Researcher: A tyrosine on a loop marks one edge of this site on the phage ABA sandwich domain-containing protein from Bacillus.

The target sequence is: MKMKGHVDVEQLVLLSAEQILTLSNSKFIDTVWMDWDNVSKVQSALDVFKNKGWKHDTLIKTAKQCNTSNIIAILNEYGKVMIENLHSEYGTKWFVSINYDVEMDTFYFEGEELCDALWMAVQKAIF

The starting minibinder is: MIDVERDIERIRRSRDPDELIAALEGLARDLAELLERLAAENASREVREEAQNLYFQAHYYMHRLAGGNAEMEEVKHRLGRAFDRLQRAIRRSR

Here is the predicted structure of the unmutated complex.
Amino acid sequence: MKMKGHVDVEQLVLLSAEQILTLSNSKFIDTVWMDWDNVSKVQSALDVFKNKGWKHDTLIKTAKQCNTSNIIAILNEYGKVMIENLHSEYGTKWFVSINYDVEMDTFYFEGEELCDALWMAVQKAIF
Amino acid sequence: MIDVERDIERIRRSRDPDELIAALEGLARDLAELLERLAAENASREVREEAQNLYFQAHYYMHRLAGGNAEMEEVKHRLGRAFDRLQRAIRRSR
């Protein structure tokens, strides 16, 4: 089975325009071709999606850049990352955990898809 | 929170992995309900994040114990610490 490789536009648009812009400016996200130069442009794309269901090309491209490899690279800047696929009588789940520093305990994130667990983890790390 | 506290005590008193797994299942159910209430009450971000972390950690150790990949005392210690963090977050939010 193919694993989900990147975040969906539907997941990306749950972020605020400021959050999307911040994410787009990460050094692991290629922004050379992106048309995001201010919050108002991002907000306009979000409004079109929310009002009409239309996916702006830049949202699609940004979501594709939020792939498992890039998210892992971002997370590695913040802490120690552990990824586990656990199989049991309760099913199969992906777990991602991050240890940020000595004073904080490990944070856990779960998902049916690895990419989704990673997406939750990176939001905690950045925002 | 009284239900979650009771679940943590049940975890502490568990004598074998099957009892511990059952206690973790109860904790997860009560945390799912707590998370709904926290969202409805617009609880602080810190409180909601700590409750969510405890929920995911309960699920994580359920899978680990069922697979024979975790020791009971480690599970009790980790869940106790996560619960203490949630309690501190709640106190800070007052």

How do they meet?

Modeller: Every structure and binding outcome here is computed, not measured. The binder's third helix lies across the target's strands, from that tyrosine, Y90, to target K124, flanked by helices two and four. Each binder mutant is compared with the reference, the best design so far.

Researcher: In helix three, E50 grazes target F107 and M62 rests against target Y90. What does E50G/M62Q do?

Modeller: It ranks worse. Q62 still meets Y90, so the contacts explain little; glycine may weaken the helix.

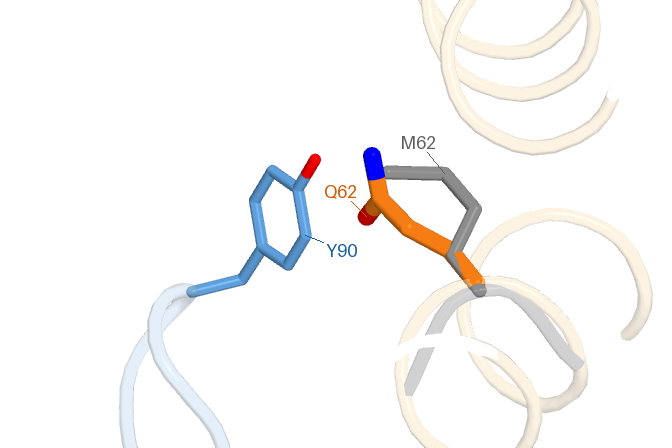
M62Q beside target Y90, with the old side chain gray, the new one orange and target residues blue. These views use one predicted model apiece and draw its polar contacts as dashes; a bond that most other predictions lack is treated as absent in the text.

Researcher: And Q57E/M62S? Q57 lies against target Y108, and M62 against Y90.

Modeller: That ranks far worse, with no reliable binding arrangement. Added negative charge near an acidic target loop, or reduced cover for Y90, could be responsible.

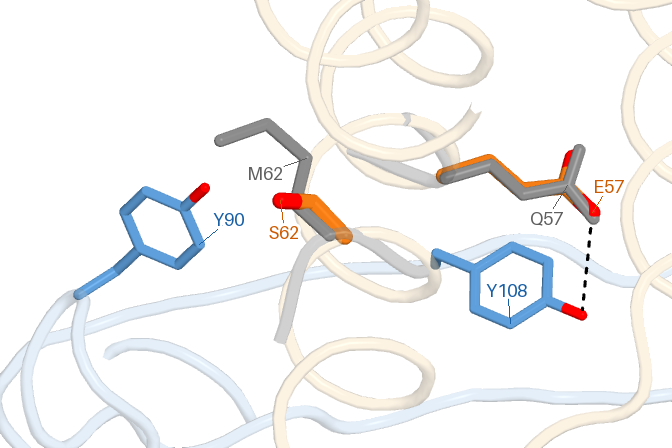
Q57E/M62S with target Y90 and Y108.

Researcher: Y60 hydrogen-bonds to target E84 and touches L86, F95 and Y108, while R64 pairs with target E84 and touches L86. What about Y60T/R64G?

Modeller: It is predicted to be severely damaging, leaving the binder's placement uncertain. The small replacements probably sacrifice both broad packing and polar bonds, though their effects cannot be separated.

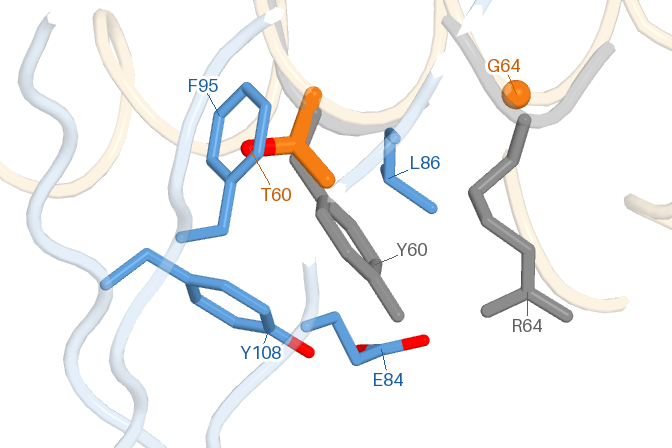
Y60T/R64G laid onto the earlier design's pose, with target E84, L86, F95 and Y108.

Researcher: In helix four, R85 leans on target D105. How does R85F fare?

Modeller: It is predicted to bind more tightly and becomes the reference. F85 covers target M104 as well as D105, and a ring plausibly suits that nonpolar methionine. Binder R81 loses its salt bridge to D105, but binder N53 and Q57 gain hydrogen bonds to target D105 and the T106 backbone, respectively.

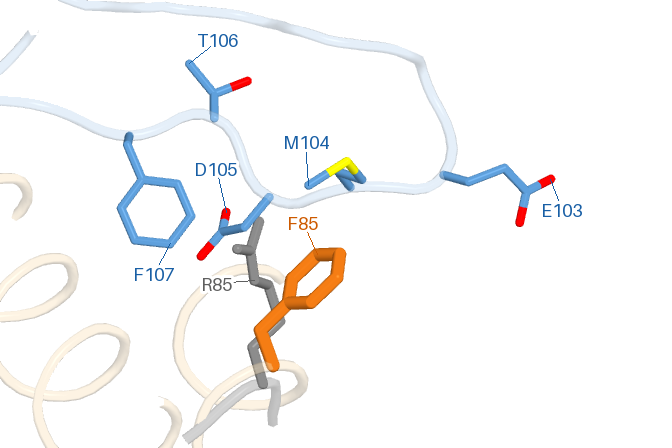
R85F with target residues E103 through F107.

Researcher: N53 now bonds to target D105 and the backbone of T106 and Y108, and touches F107. What happens with N53P?

Modeller: It ranks far worse, and no dependable pose emerges. Proline lacks the amide for those bonds and probably distorts the helix too.

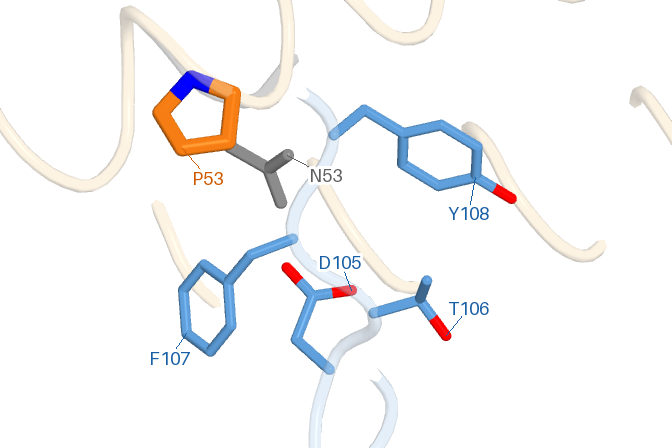
N53P with target D105, T106, F107 and Y108.

Researcher: Y55 brushes target E110, and A66 sits against target Y90. What of Y55W/A66R?

Modeller: Predicted binding is much weaker, with no clear placement. Arginine may crowd Y90 where alanine fits, although the larger ring at 55 could contribute.

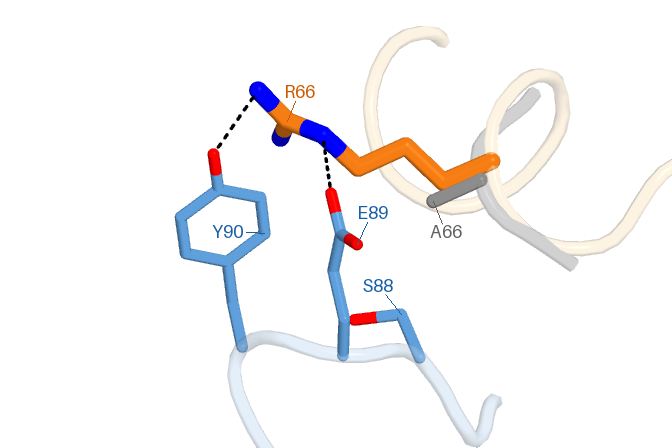
A66R with target S88, E89 and Y90.

Researcher: D18, in helix two, has no lasting target contact, while E49 forms a salt bridge with target K124. And D18Q/E49D?

Modeller: The pair is predicted to be advantageous, and both join R85F in the reference. D49 keeps the bridge and also packs against K124. The shorter acid may fit the lysine more closely, but neither mutation is isolated.

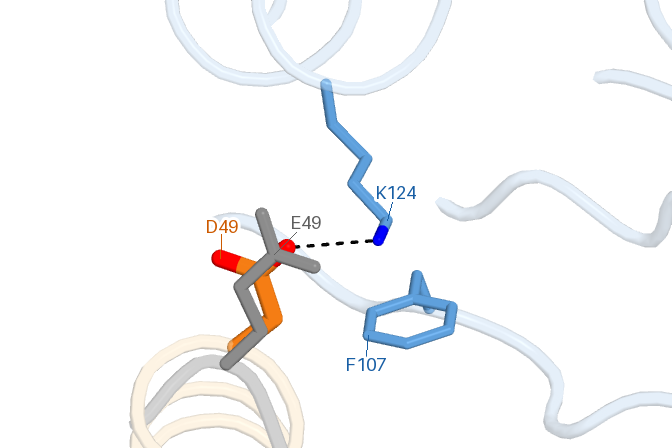
E49D with target F107 and K124.

Researcher: R45 bonds to the backbone of target F127, near the similarly charged K124. F56 nestles among target Y108, F109, E110 and M120. What does R45Y/F56I give?

Modeller: It ranks worse. Y45 makes no stable contact, I56 gains target F95 but loses M120, and binder H59 stops packing against target F95 and E110. Either the missing bond or the altered packing may matter.

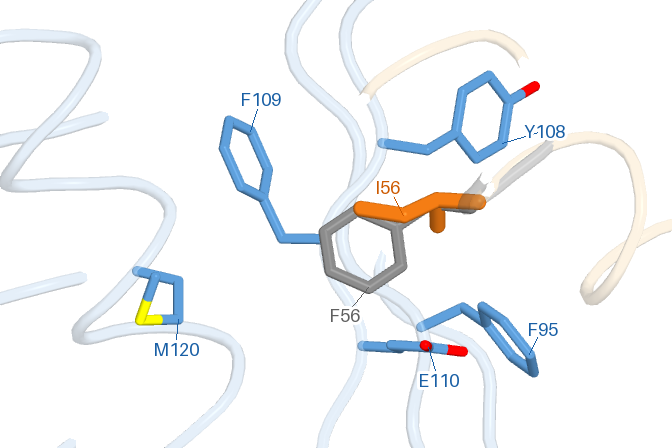
F56I with target F95, Y108, F109, E110 and M120.

Researcher: Starting from those same contacts, what about R45L/F56L?

Modeller: This mutant is predicted to bind more weakly. L45 loses hold of the target, L56 keeps only target Y108 and E110, and H59 loses the same packing. Hydrophobicity alone seems insufficient to replace this pair.

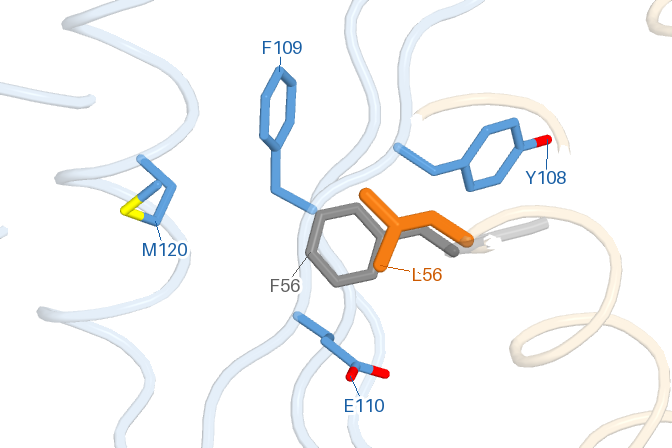
F56L with target Y108, F109, E110 and M120.

Researcher: How about D49S/F56R, changing the partner of target K124 and that same ring?

Modeller: It is predicted to be damaging. S49 hydrogen-bonds to K124, and R56 touches target Y108 and F109 but not E110 or M120. The lost charge pairing and packing probably outweigh gains elsewhere, including a bridge from binder R64 to target E84.

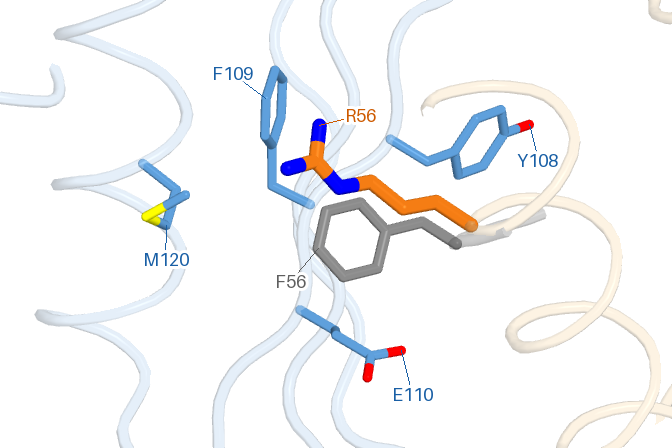
F56R with target Y108, F109, E110 and M120.

Researcher: E50 now touches target F107, close to the acidic D105, and F56 still spans target Y108, F109, E110 and M120. What does E50H/F56L do?

Modeller: It is predicted to be tolerated, ranking about level, so the reference stays. H50 keeps F107, while L56 again loses F109 and M120. Relief of charge repulsion may offset poorer packing.

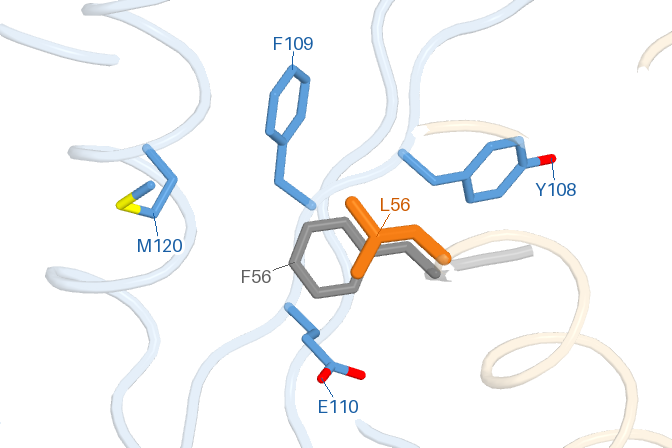
F56L beside target Y108, F109, E110 and M120.

Researcher: D49 pairs with target K124, and R64 rests on target L86. And D49R/R64Q?

Modeller: That ranks far worse and yields no trustworthy pose. Putting a positive charge beside the lysine is a likely cause, though R64Q may share the blame.

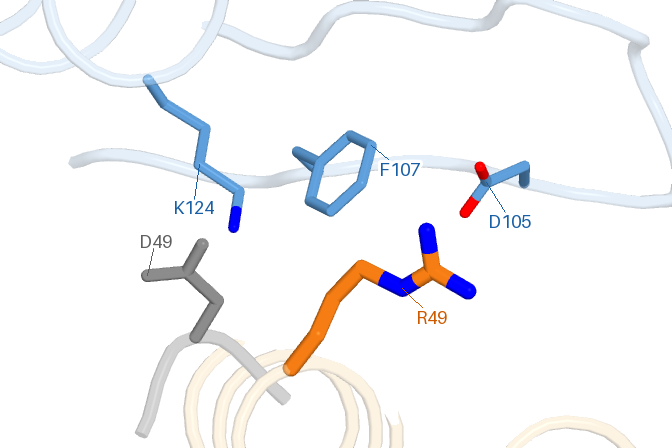
D49R with target D105, F107 and K124.

Researcher: Q57 bonds to the backbone of target T106 and touches Y108, while M62 meets target Y90. How does Q57L/M62F compare?

Modeller: It is predicted to bind far more weakly. Both replacements keep their packing partners, but leucine cannot make the backbone bond, and binder I21 and E25 lose their contacts with Y90. The ring may disturb the fit around that tyrosine.

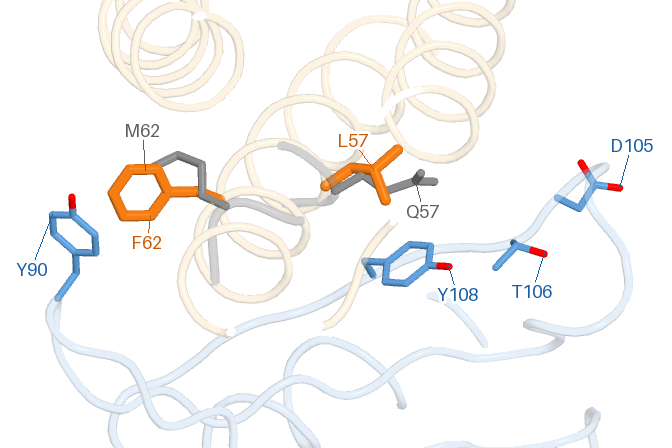
Q57L/M62F with target Y90, D105, T106 and Y108.

Researcher: E25, in helix two, hydrogen-bonds to target Y90, and E50 lies on target F107 near D105. What about E25Q/E50H?

Modeller: It ranks better, and both mutations enter the reference. Q25 only skims Y90, while H50 retains F107 without placing an acid beside D105. Reduced repulsion would fit the level result for E50H/F56L too, but E25Q may contribute.

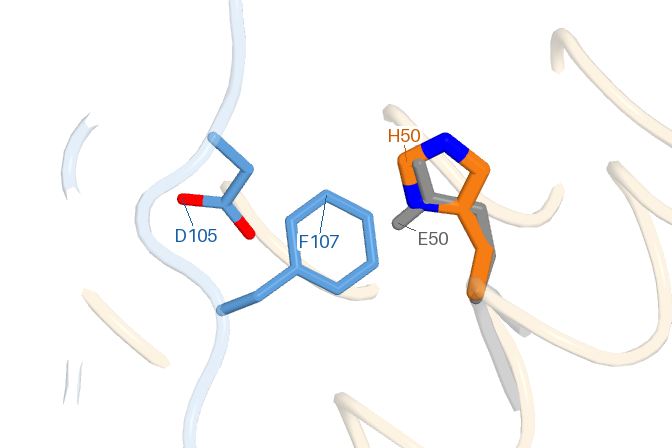
E50H with target D105 and F107.

Researcher: N53 bonds to target D105, T106 and Y108, and F85 covers target M104 and D105. What follows from N53Q/F85E?

Modeller: It is predicted to be strongly damaging. Of those bonds, the longer Q53 keeps only the one to Y108, and E85 trades packing for a negative charge near D105. Both changes plausibly loosen the grip on this loop.

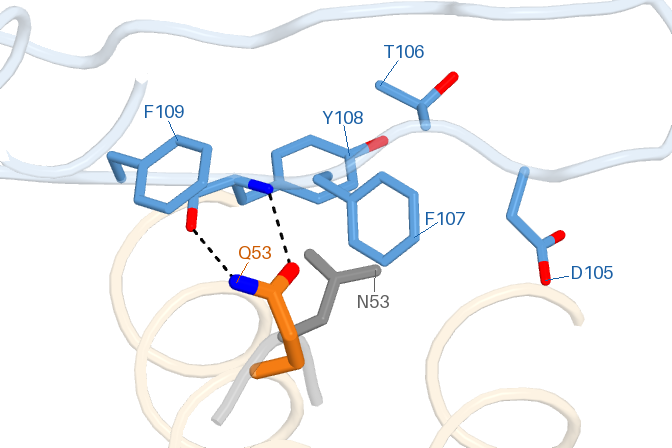
N53Q with target residues D105 through F109.

Researcher: Q18 now just reaches target Y90. What does Q18R change?

Modeller: The ranking is about the same, and the reference is kept. R18 forms a salt bridge with target E89, perhaps too exposed to water to add much.

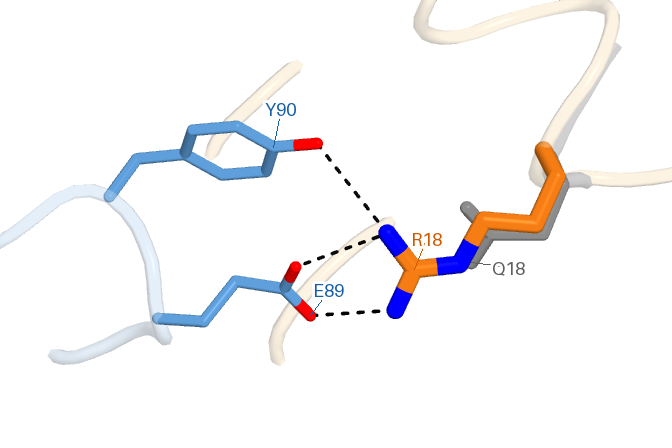
Q18R with target E89 and Y90.

Researcher: R45 bonds to the backbone of target F127, and binder A82, in helix four, grazes target D105. And R45Y/A82K?

Modeller: It ranks far worse. Y45 lies against F127, and K82 bonds to target D105 and the T106 backbone, but binder N53 loses those same partners and H50 leaves target F107. The lysine may displace a more useful network.

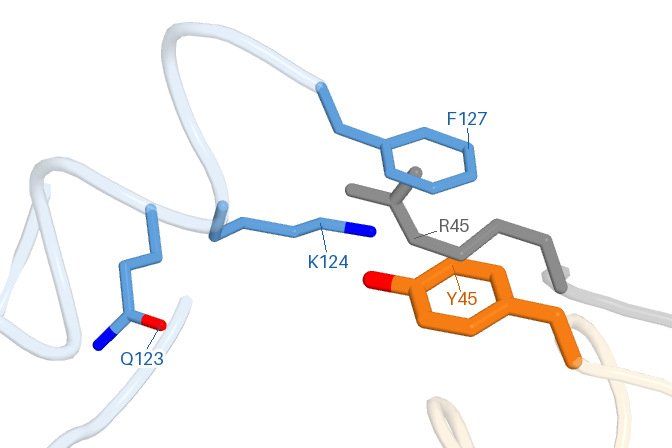
R45Y with target Q123, K124 and F127.

Researcher: What about N53L alone, given the asparagine's bonds to target D105, T106 and Y108 and its contact with F107?

Modeller: Binding is predicted to be much weaker, with no convincing pose. Leucine is similar in size and suits helices, so the lost hydrogen bonds are the likeliest explanation.

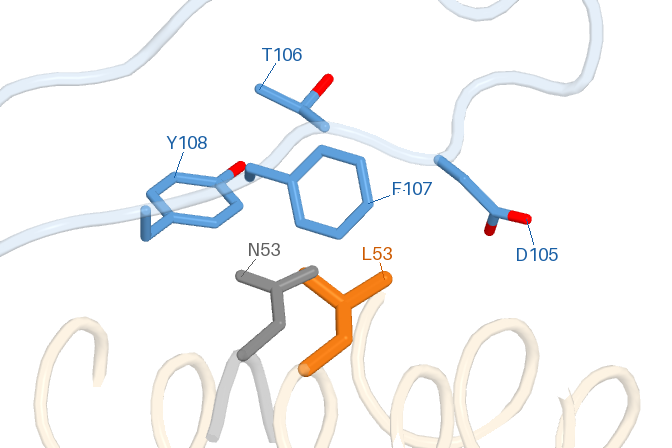
N53L with target D105, T106, F107 and Y108.

Researcher: R48, in helix three, has no persistent target contact, while F56 meets target Y108, F109, E110 and M120. How does R48Q/F56N do?

Modeller: It ranks worse. N56 touches Y108 and bonds to its backbone but gives up the other partners, and binder R45 loses its bond to target F127. A small amide probably cannot replace the ring's broad surface.

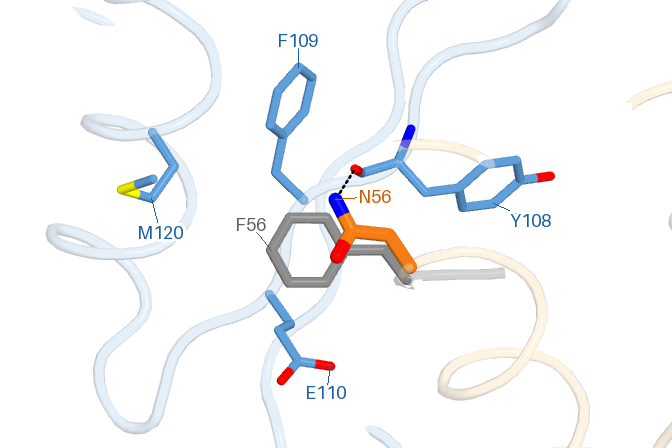
F56N with target Y108, F109, E110 and M120.

Researcher: Which design is best overall?

Modeller: The one carrying D18Q/E25Q/E49D/E50H/R85F. It ranks far better than the start, and its interface is predicted with confidence.

Its sequence is: MIDVERDIERIRRSRDPQELIAALQGLARDLAELLERLAAENASREVRDHAQNLYFQAHYYMHRLAGGNAEMEEVKHRLGRAFDFLQRAIRRSR

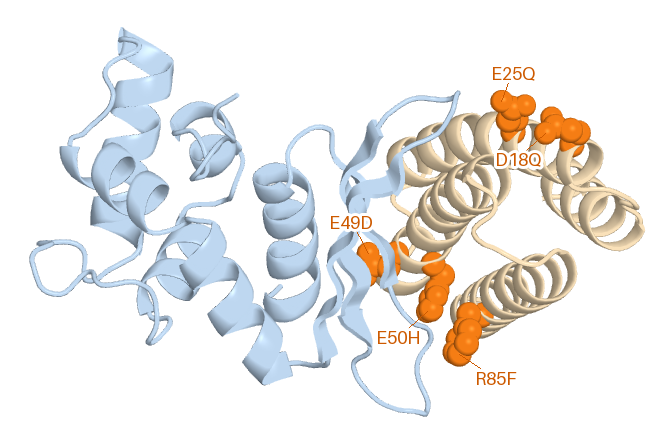
The final complex, with the target pale blue, the binder pale orange and side chains that differ from the start as orange spheres.

Researcher: What does this target want from a binder?

Modeller: The predictions favor an interface carried by helix three. Single mutations give the clearest evidence: asparagine at 53, bonding to target D105 and the nearby backbone, and phenylalanine at 85 in helix four, covering target M104.

Paired mutations suggest keeping phenylalanine at 56 and tyrosine at 60 over the target's strands, glutamine at 57 and arginine at 45 for backbone bonds, and an acid at 49 facing target K124. They also point to histidine over glutamate at 50, with methionine at 62 and a small residue at 66 beside target Y90.

The predictions disfavor proline or leucine at 53, acids close to target D105, positive charge facing target K124, extra bulk at 62 or 66, and new salt bridges that cost binder N53 its partners.